# A nanobody against a PPOX class F420-dependent oxidoreductase

The target is a PPOX class F420-dependent oxidoreductase from Actinomycetota, possibly a single domain of it. The site spans strands, short helical stretches and neighbouring loops. All structures and binding changes here are computed, with none measured at the bench.

Target: MPSIDTDIATLSRSRYAVLRTYRRDGSPVDTPIWFVIEGRTALFRTKIGPKTRRLQARGDVQLTACDHRGTPQGAAVPGRARMLSGDEAQHGNTTLHRRYGWQWNIVPLLKIPGVTNVHRELPLREKLRRARHRGLWPDSAIVAVDL

Starting nanobody: QVQLQESGGGLVQAGGSLTLSCAVSGLPFGLYPMGWFRQAPGKEREFVAAITRNGGSTYYTDSVKGRFTISRDNAKNTVFLQMNSLKPEDTAVYYCAASDESDYRTRRPADDYDYWGQGTQVTVSS

Predicted structure:
């Protein structure tokens, strides 16, 4: 039988996962995340909104590693999500920024035809400030999933 | 780089048809619910249609039900909007969008979509 360590190794080789969260009535909602594994914890950043409200209401989740096409790469791994704050959130943000920061902060500042903005509504000055300072954005949250 | 590129817009007579396409790259397309929005001059961007990541459910604003069909081809990383029985009121810039946070029930506010195309103009003349 595969162990949890084998499942974590599989997740570590992937950039993407489907995160299964649950509505109050128990029905599942599957959404994509871009994550990093740190020990036995998966970290991801997400915009504050429906996903974070579901996580605050109910912390049990499942992660399924996926390739760039969305094809599952392994079994769903159960976990418990927690919203990070303070120093923990800053650490998580730094870890994620190291891996994905150019996609989150630099690309939206470039006016390249066909390139989309992650945060289209932010003024350019604020985007530049966020790109330069790498702090946790106030409209974002860092989530840890303990596996 | 995430790119959403709309195409297929143009000028069409009332009663006519157009098919819009949106080619998506730079994200694992099969994980993302997709939507179409439109914005007429002087108006706010409004929801038109949405489709779940696997295509199992579709949703439409009332004014386009029965005339517009959203679909997707995950092998080609493309989402489509078939627009039939076009009216002058359908004149707008049409945007495709992808969401990693969408609750895809009956209303799809634009704030739930994280990636947007640059838009394609649809003009319906009488």
């Amino acid at each position: 039988m595969p162990s949890i360590d084998t499942d974590i190794a599989t997740l570590s080789r992937s950039r993407y996962a489907v995160l299964r969260t649950y509505r109050r009535d128990g029905s599942p909602v599957d959404t994509p995340i871009w994550f990093v594994i740190e020990g036995r914890t998966a970290l991801f950043r997400t915009k504050i909104g429906p996903k974070t409200r579901r996580l605050q209401a109910r912390g049990d989740v499942q992660l399924t590693a996926c390739d760039h096409r969305g094809t599952p790469q392994g079994a769903a791994v159960p976990g418990r999500a927690r919203m990070l704050s303070g120093d923990e959130a800053q650490h998580g943000n730094t870890t994620l920024h190291r891996r994905y920061g150019w996609q989150w902060n630099i690309v939206p500042l470039l006016k390249i035809p066909g390139v989309t903005n992650v945060h289209r509504e932010l003024p350019l000055r604020e985007k530049l400030r966020r790109a330069r300072h790498r702090g946790l954005w106030p409209d974002s949250a860092i989530v840890a999933v303990d596996l | 780089q995430v790119q959403l590129q709309e195409s297929g817009g143009g000028l069409v007579q009332a009663g006519g048809s157009l098919t819009l396409s949106c080619a998506v790259s730079g994200l694992p397309f099969g994980l993302y619910p997709m939507g179409w929005f439109r914005q007429a001059p002087g108006k706010e961007r409004e929801f038109v249609a949405a489709i779940t990541r696997n295509g199992g459910s579709t949703y439409y604003t009332d004014s386009v039900k029965g005339r517009f069909t959203i679909s997707r081809d995950n092998a080609k990383n493309t989402v489509f909007l078939q627009m039939n029985s076009l009216k002058p009121e359908d004149t707008a810039v049409y945007y495709c969008a992808a969401s990693d946070e969408s609750d895809y029930r009956t209303r799809r506010p634009a704030d739930d979509y994280d990636y947007w195309g640059q838009g394609t103009q649809v003009t319906v003349s009488s």

Numbering is sequential along each chain, not by an antibody scheme. Substitutions are always in the binder, and each variant is compared with the parent sequence, the best design so far.

## Asp111→Lys/Tyr113→Asp

This CDR3 pair has a strongly negative predicted effect. In the parent, Asp111 hydrogen-bonds through its backbone to target Lys47 and lies near the like-charged target Glu121, while Tyr113 only grazes Lys47. Lysine might seem to suit Glu121, but it could also repel Lys47. The variant has no reliable pose to settle this.

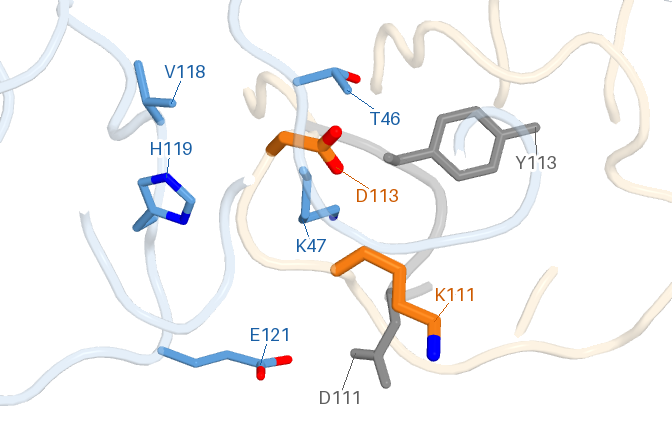
Asp111→Lys/Tyr113→Asp overlaid on the parent pose near target Lys47 and Glu121, with old side chains gray, new ones orange and target residues blue. Here and below, any dashes link polar atoms that lie close in one sampled model; a bond that most other predictions lack is treated as absent in the text.

## Pro28→Asn

Asparagine at this CDR1 position ranks far lower. Pro28 rests against target Tyr16 and His68, and without it the model cannot place the binder confidently. Proline offers a nonpolar ring and a restrained backbone, and either may matter.

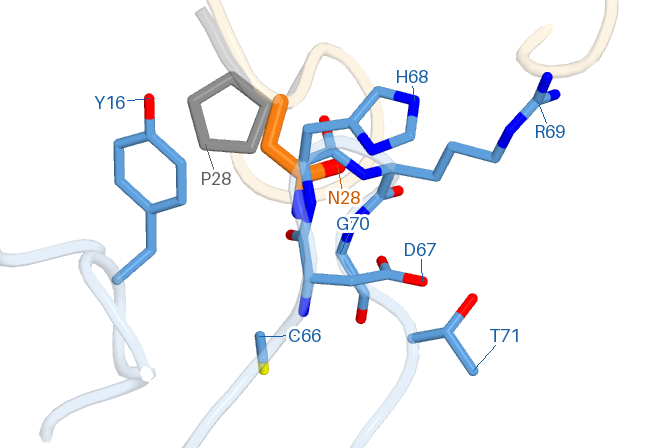
Pro28→Asn overlaid on the parent pose beside target Tyr16 and His68.

## Leu27→Ser/Tyr32→Met

With these CDR1 substitutions, the model finds binding much less likely. Leu27 only brushes target Trp34 and His68, but Tyr32 lies against target Pro32 and hydrogen-bonds to Trp34. Methionine lacks both ring and hydroxyl, a plausible reason for the uncertain pose, though Ser27 may contribute.

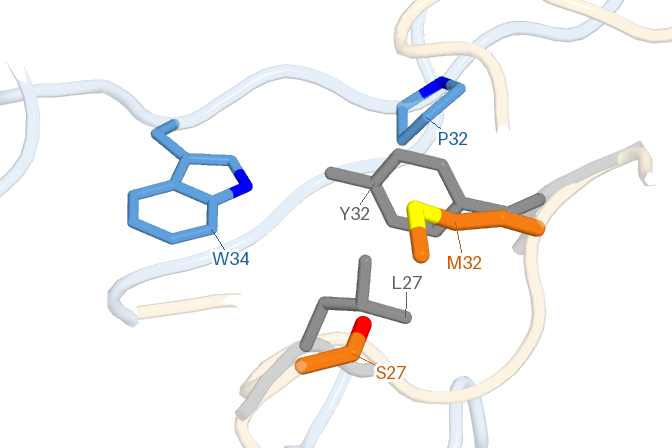
Leu27→Ser/Tyr32→Met overlaid on the parent pose near target Pro32 and Trp34.

## Gly30→Leu/Asp111→Gly

Together these are expected to help. In CDR1, Gly30 hardly reaches target Arg69, whereas Leu30 packs against target Arg69 and Gly70 and forms a backbone-to-backbone hydrogen bond with Arg69. Binder framework Asn74 also gains a bond to Arg69.

In CDR3, Gly111 keeps the backbone bond to target Lys47 while removing the negative charge near target Glu121. Added packing and relieved repulsion could both contribute, and both substitutions enter the parent sequence.

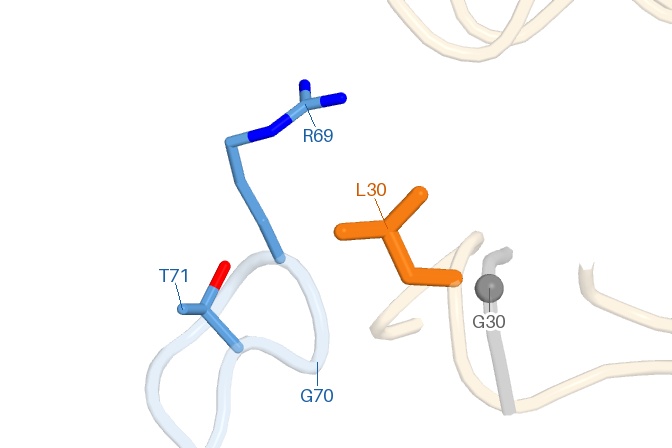
Gly30→Leu beside target Arg69, Gly70 and Thr71.

## Leu31→Trp/Arg105→Gln

This combination is predicted to be very harmful. In CDR1, Leu31 sits against target Pro32, Cys66 and Gly70, while CDR3 Arg105 has no stable contact in this parent. No dependable pose emerges. Crowding by tryptophan is a reasonable suspect, but it is not tested alone.

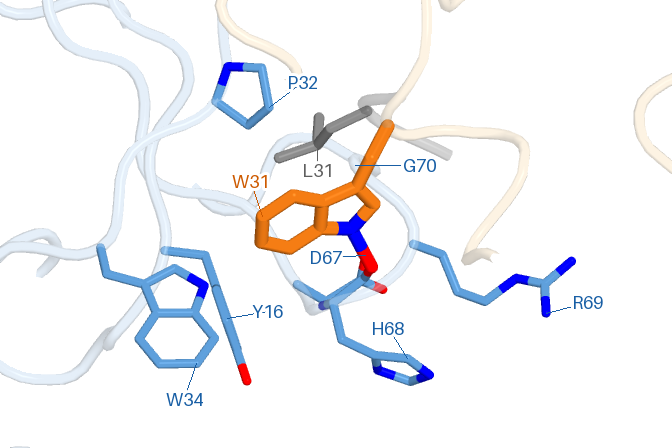
Leu31→Trp near target Pro32 and Gly70.

## Glu101→Leu/Asp114→Leu

Replacing these CDR3 acids ranks far below the parent and leaves the pose unresolved. Glu101 packs against target Pro50 and Lys51, bonds to the Lys51 backbone and forms a salt bridge with target Arg54. Asp114 pairs with target Lys47. Leucine can make none of these polar side-chain interactions, which probably explains the drop.

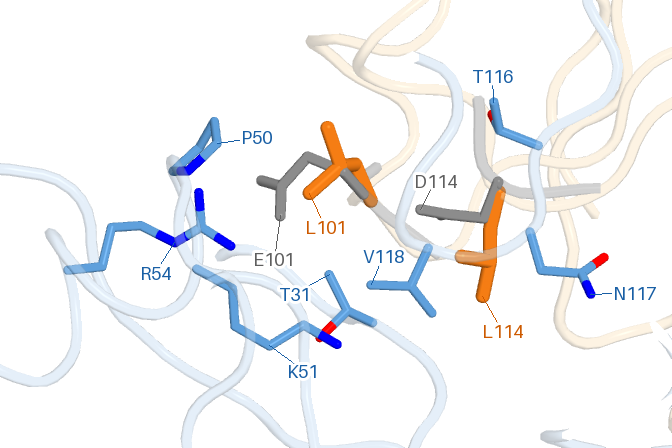
Glu101→Leu/Asp114→Leu overlaid on the parent pose near target Pro50, Lys51 and Arg54.

## Leu30→Trp

Tryptophan here is expected to hurt badly. Leu30 fits against target Arg69 and Gly70, with its backbone bonded to Arg69, but the variant has no convincing placement. A large, rigid ring may prevent the close approach that leucine allows.

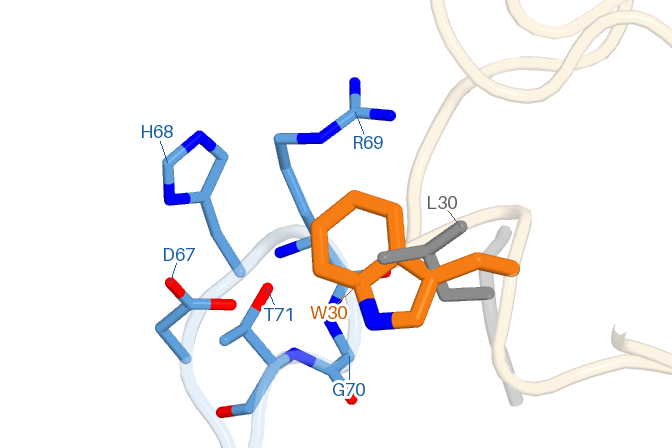
Leu30→Trp overlaid on the parent pose beside target Arg69 and Gly70.

## Pro28→Thr

The predicted effect of threonine is sharply negative. Pro28 now touches target Tyr16, Trp34 and Arg69, and the pose again becomes uncertain without it. Like asparagine, threonine adds polarity and frees the backbone.

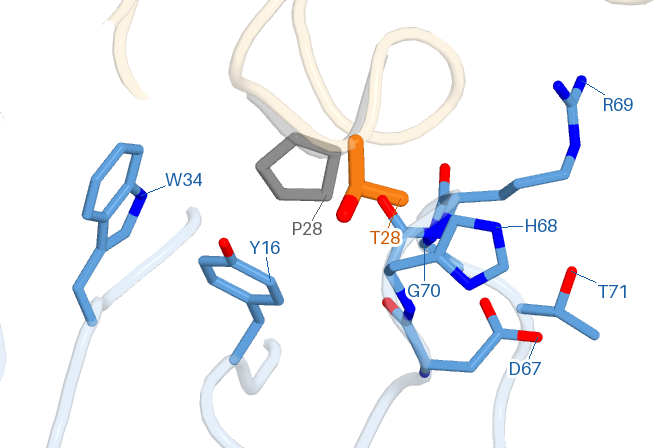
Pro28→Thr overlaid on the parent pose near target Tyr16, Trp34 and Arg69.

## Leu31→Val

Valine makes binding more likely, by the model. It keeps leucine's contacts with target Pro32 and Gly70 and exchanges target Cys66 for Val18. Elsewhere, binder Asp100 gains a hydrogen bond to target Thr46 and binder Tyr113 a backbone bond to target Lys47, while binder Pro28 loses contact with target Arg69.

The shorter side chain may let the binder settle better on this nonpolar patch, consistent with the poor result for the Trp31 pair. Val31 is carried forward.

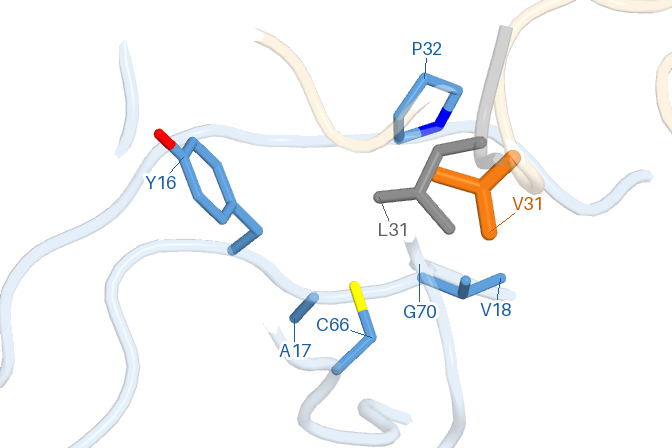
Leu31→Val against target Val18, Pro32 and Gly70.

## Arg53→Trp/Ser102→Trp

The double tryptophan variant is far less likely to bind, by the model, and lacks a trustworthy pose. CDR2 Arg53 forms a salt bridge with target Asp30, and CDR3 Ser102 hydrogen-bonds to that residue's backbone. Bulky rings probably disrupt this polar arrangement, although their separate effects are unknown.

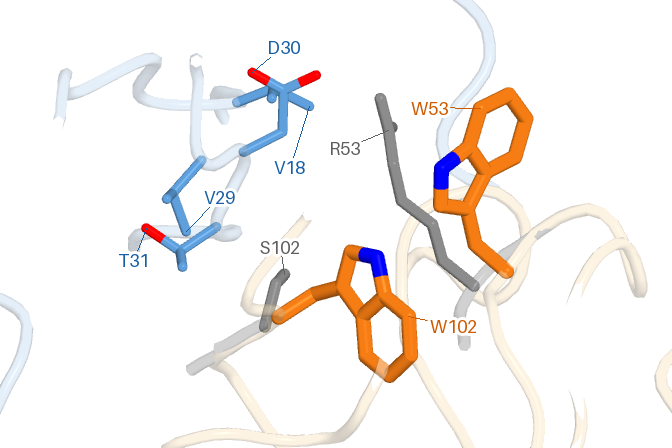
Arg53→Trp/Ser102→Trp around target Asp30.

## Met34→Phe/Asp112→Gln

The model predicts this pair to be helpful. Neither methionine nor phenylalanine at CDR1 position 34 makes steady target contact, so any effect there is presumably indirect. In CDR3, Asp112 has no lasting contact either, but Gln112 packs against target Pro50, as binder Thr106 now does. A longer, neutral side chain may suit the proline ring, but the gain belongs to the pair, and both are kept.

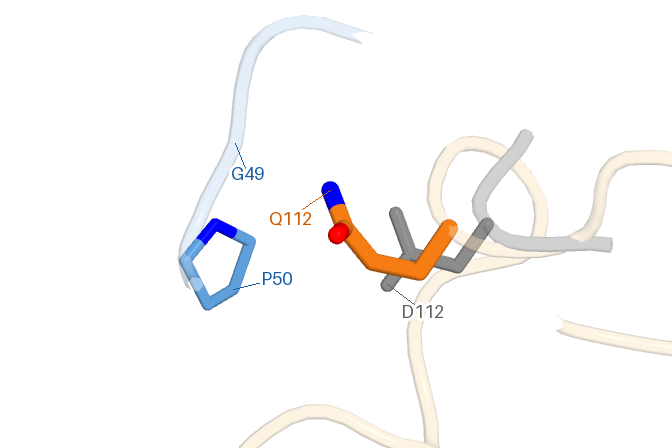
Asp112→Gln beside target Gly49 and Pro50.

## Tyr32→Asp

Aspartate ranks much lower, with no confident placement. It removes the ring that covers target Pro32 and is probably too short to preserve the hydrogen bond to target Trp34. This single substitution supports the earlier suspicion that Tyr32 matters.

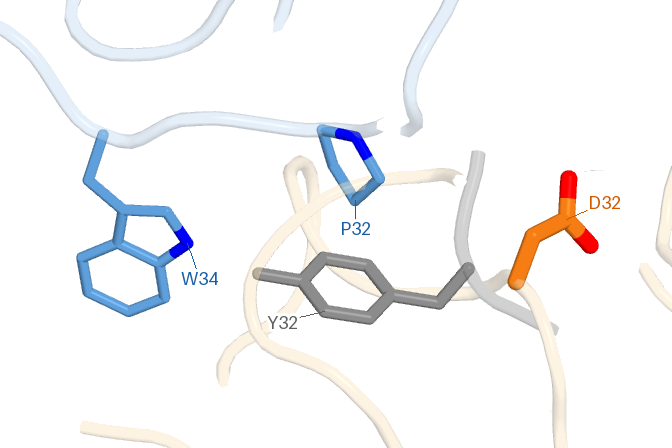
Tyr32→Asp overlaid on the parent pose near target Pro32 and Trp34.

## Pro28→Ile/Gln112→Asp

These substitutions are expected to hurt severely. The parent's Pro28 contacts target Tyr16 and its Gln112 contacts target Pro50, while the variant's pose is unreliable. Earlier parents tolerate Asp112, so suspicion falls on isoleucine. Hydrophobicity alone may not replace proline's shape.

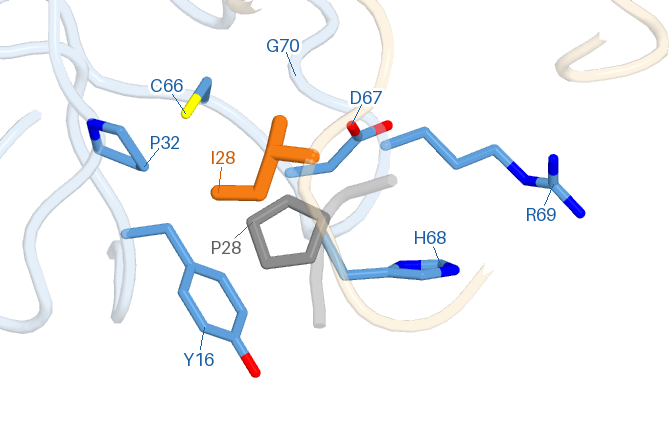
Pro28→Ile near target Tyr16 and His68.

## Pro28→Thr in the current parent

Threonine is again predicted to be very harmful, and the pose uncertain. Pro28 packs only against target Tyr16 in this parent, yet remains just as hard to replace. That suggests a role in shaping CDR1 as well as in direct contact.

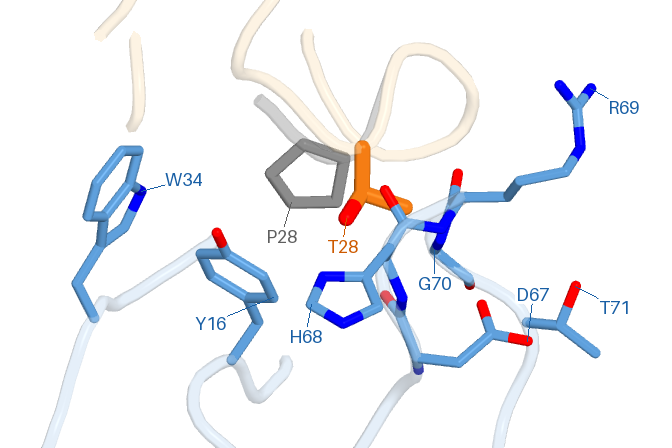
Pro28→Thr overlaid on the parent pose near target Tyr16 and Trp34.

## Tyr115→Phe

Removing this CDR3 hydroxyl has a positive predicted effect. Tyr115 only skims target Trp34, whereas Phe115 packs against target Trp34 and Thr116. Binder Val2 gains a backbone hydrogen bond to Thr116, although binder Arg45 comes near the like-charged target Arg120. The less polar ring may nestle more easily against tryptophan, and it is retained.

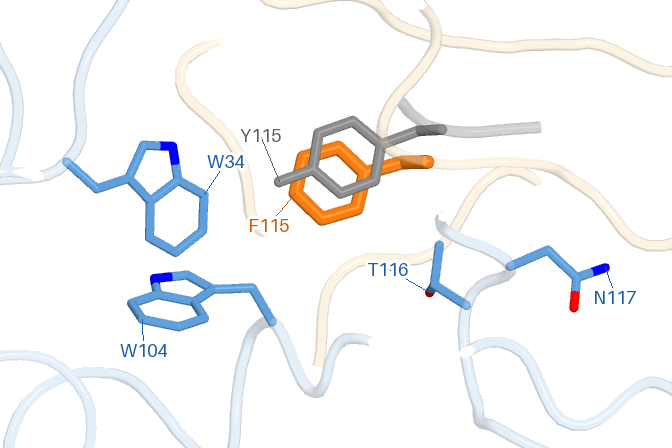
Tyr115→Phe against target Trp34 and Thr116.

## The resulting design

The best design carries Gly30→Leu/Leu31→Val/Met34→Phe/Asp111→Gly/Asp112→Gln/Tyr115→Phe. It ranks far above the start and has a confident predicted interface, though the contacts of binder Gln112 and Thr106 with target Pro50 do not persist in it.

Final nanobody: QVQLQESGGGLVQAGGSLTLSCAVSGLPFLVYPFGWFRQAPGKEREFVAAITRNGGSTYYTDSVKGRFTISRDNAKNTVFLQMNSLKPEDTAVYYCAASDESDYRTRRPAGQYDFWGQGTQVTVSS

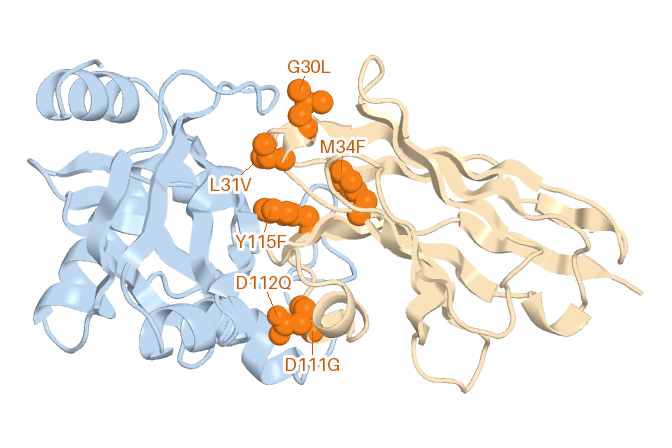
The final complex, with the target pale blue, the binder pale orange and side chains that differ from the start as orange spheres.

## What this target wants

The predictions favor a closely fitted CDR1: proline at 28 against target Tyr16, leucine at 30 along target Arg69 and Gly70, and compact valine at 31 on target Val18 and Pro32. Target Trp34 is best served by binder Tyr32, which hydrogen-bonds to it, and Phe115, which packs against it.

Around these, the model favors complementary charges. Binder Asp100, Glu101 and Asp114 pair with target Lys51, Arg54 and Lys47 respectively, while binder Arg53 and Ser102 hold target Asp30. Binder Gly111, Phe34 and Gln112 are supported only as members of pairs.

The predictions argue against replacing binder Pro28 or Tyr32 and against tryptophan at 30. On evidence from paired substitutions, they also disfavor tryptophan at 31, 53 or 102, leucines in place of the acids at 101 and 114, and Lys111 combined with Asp113.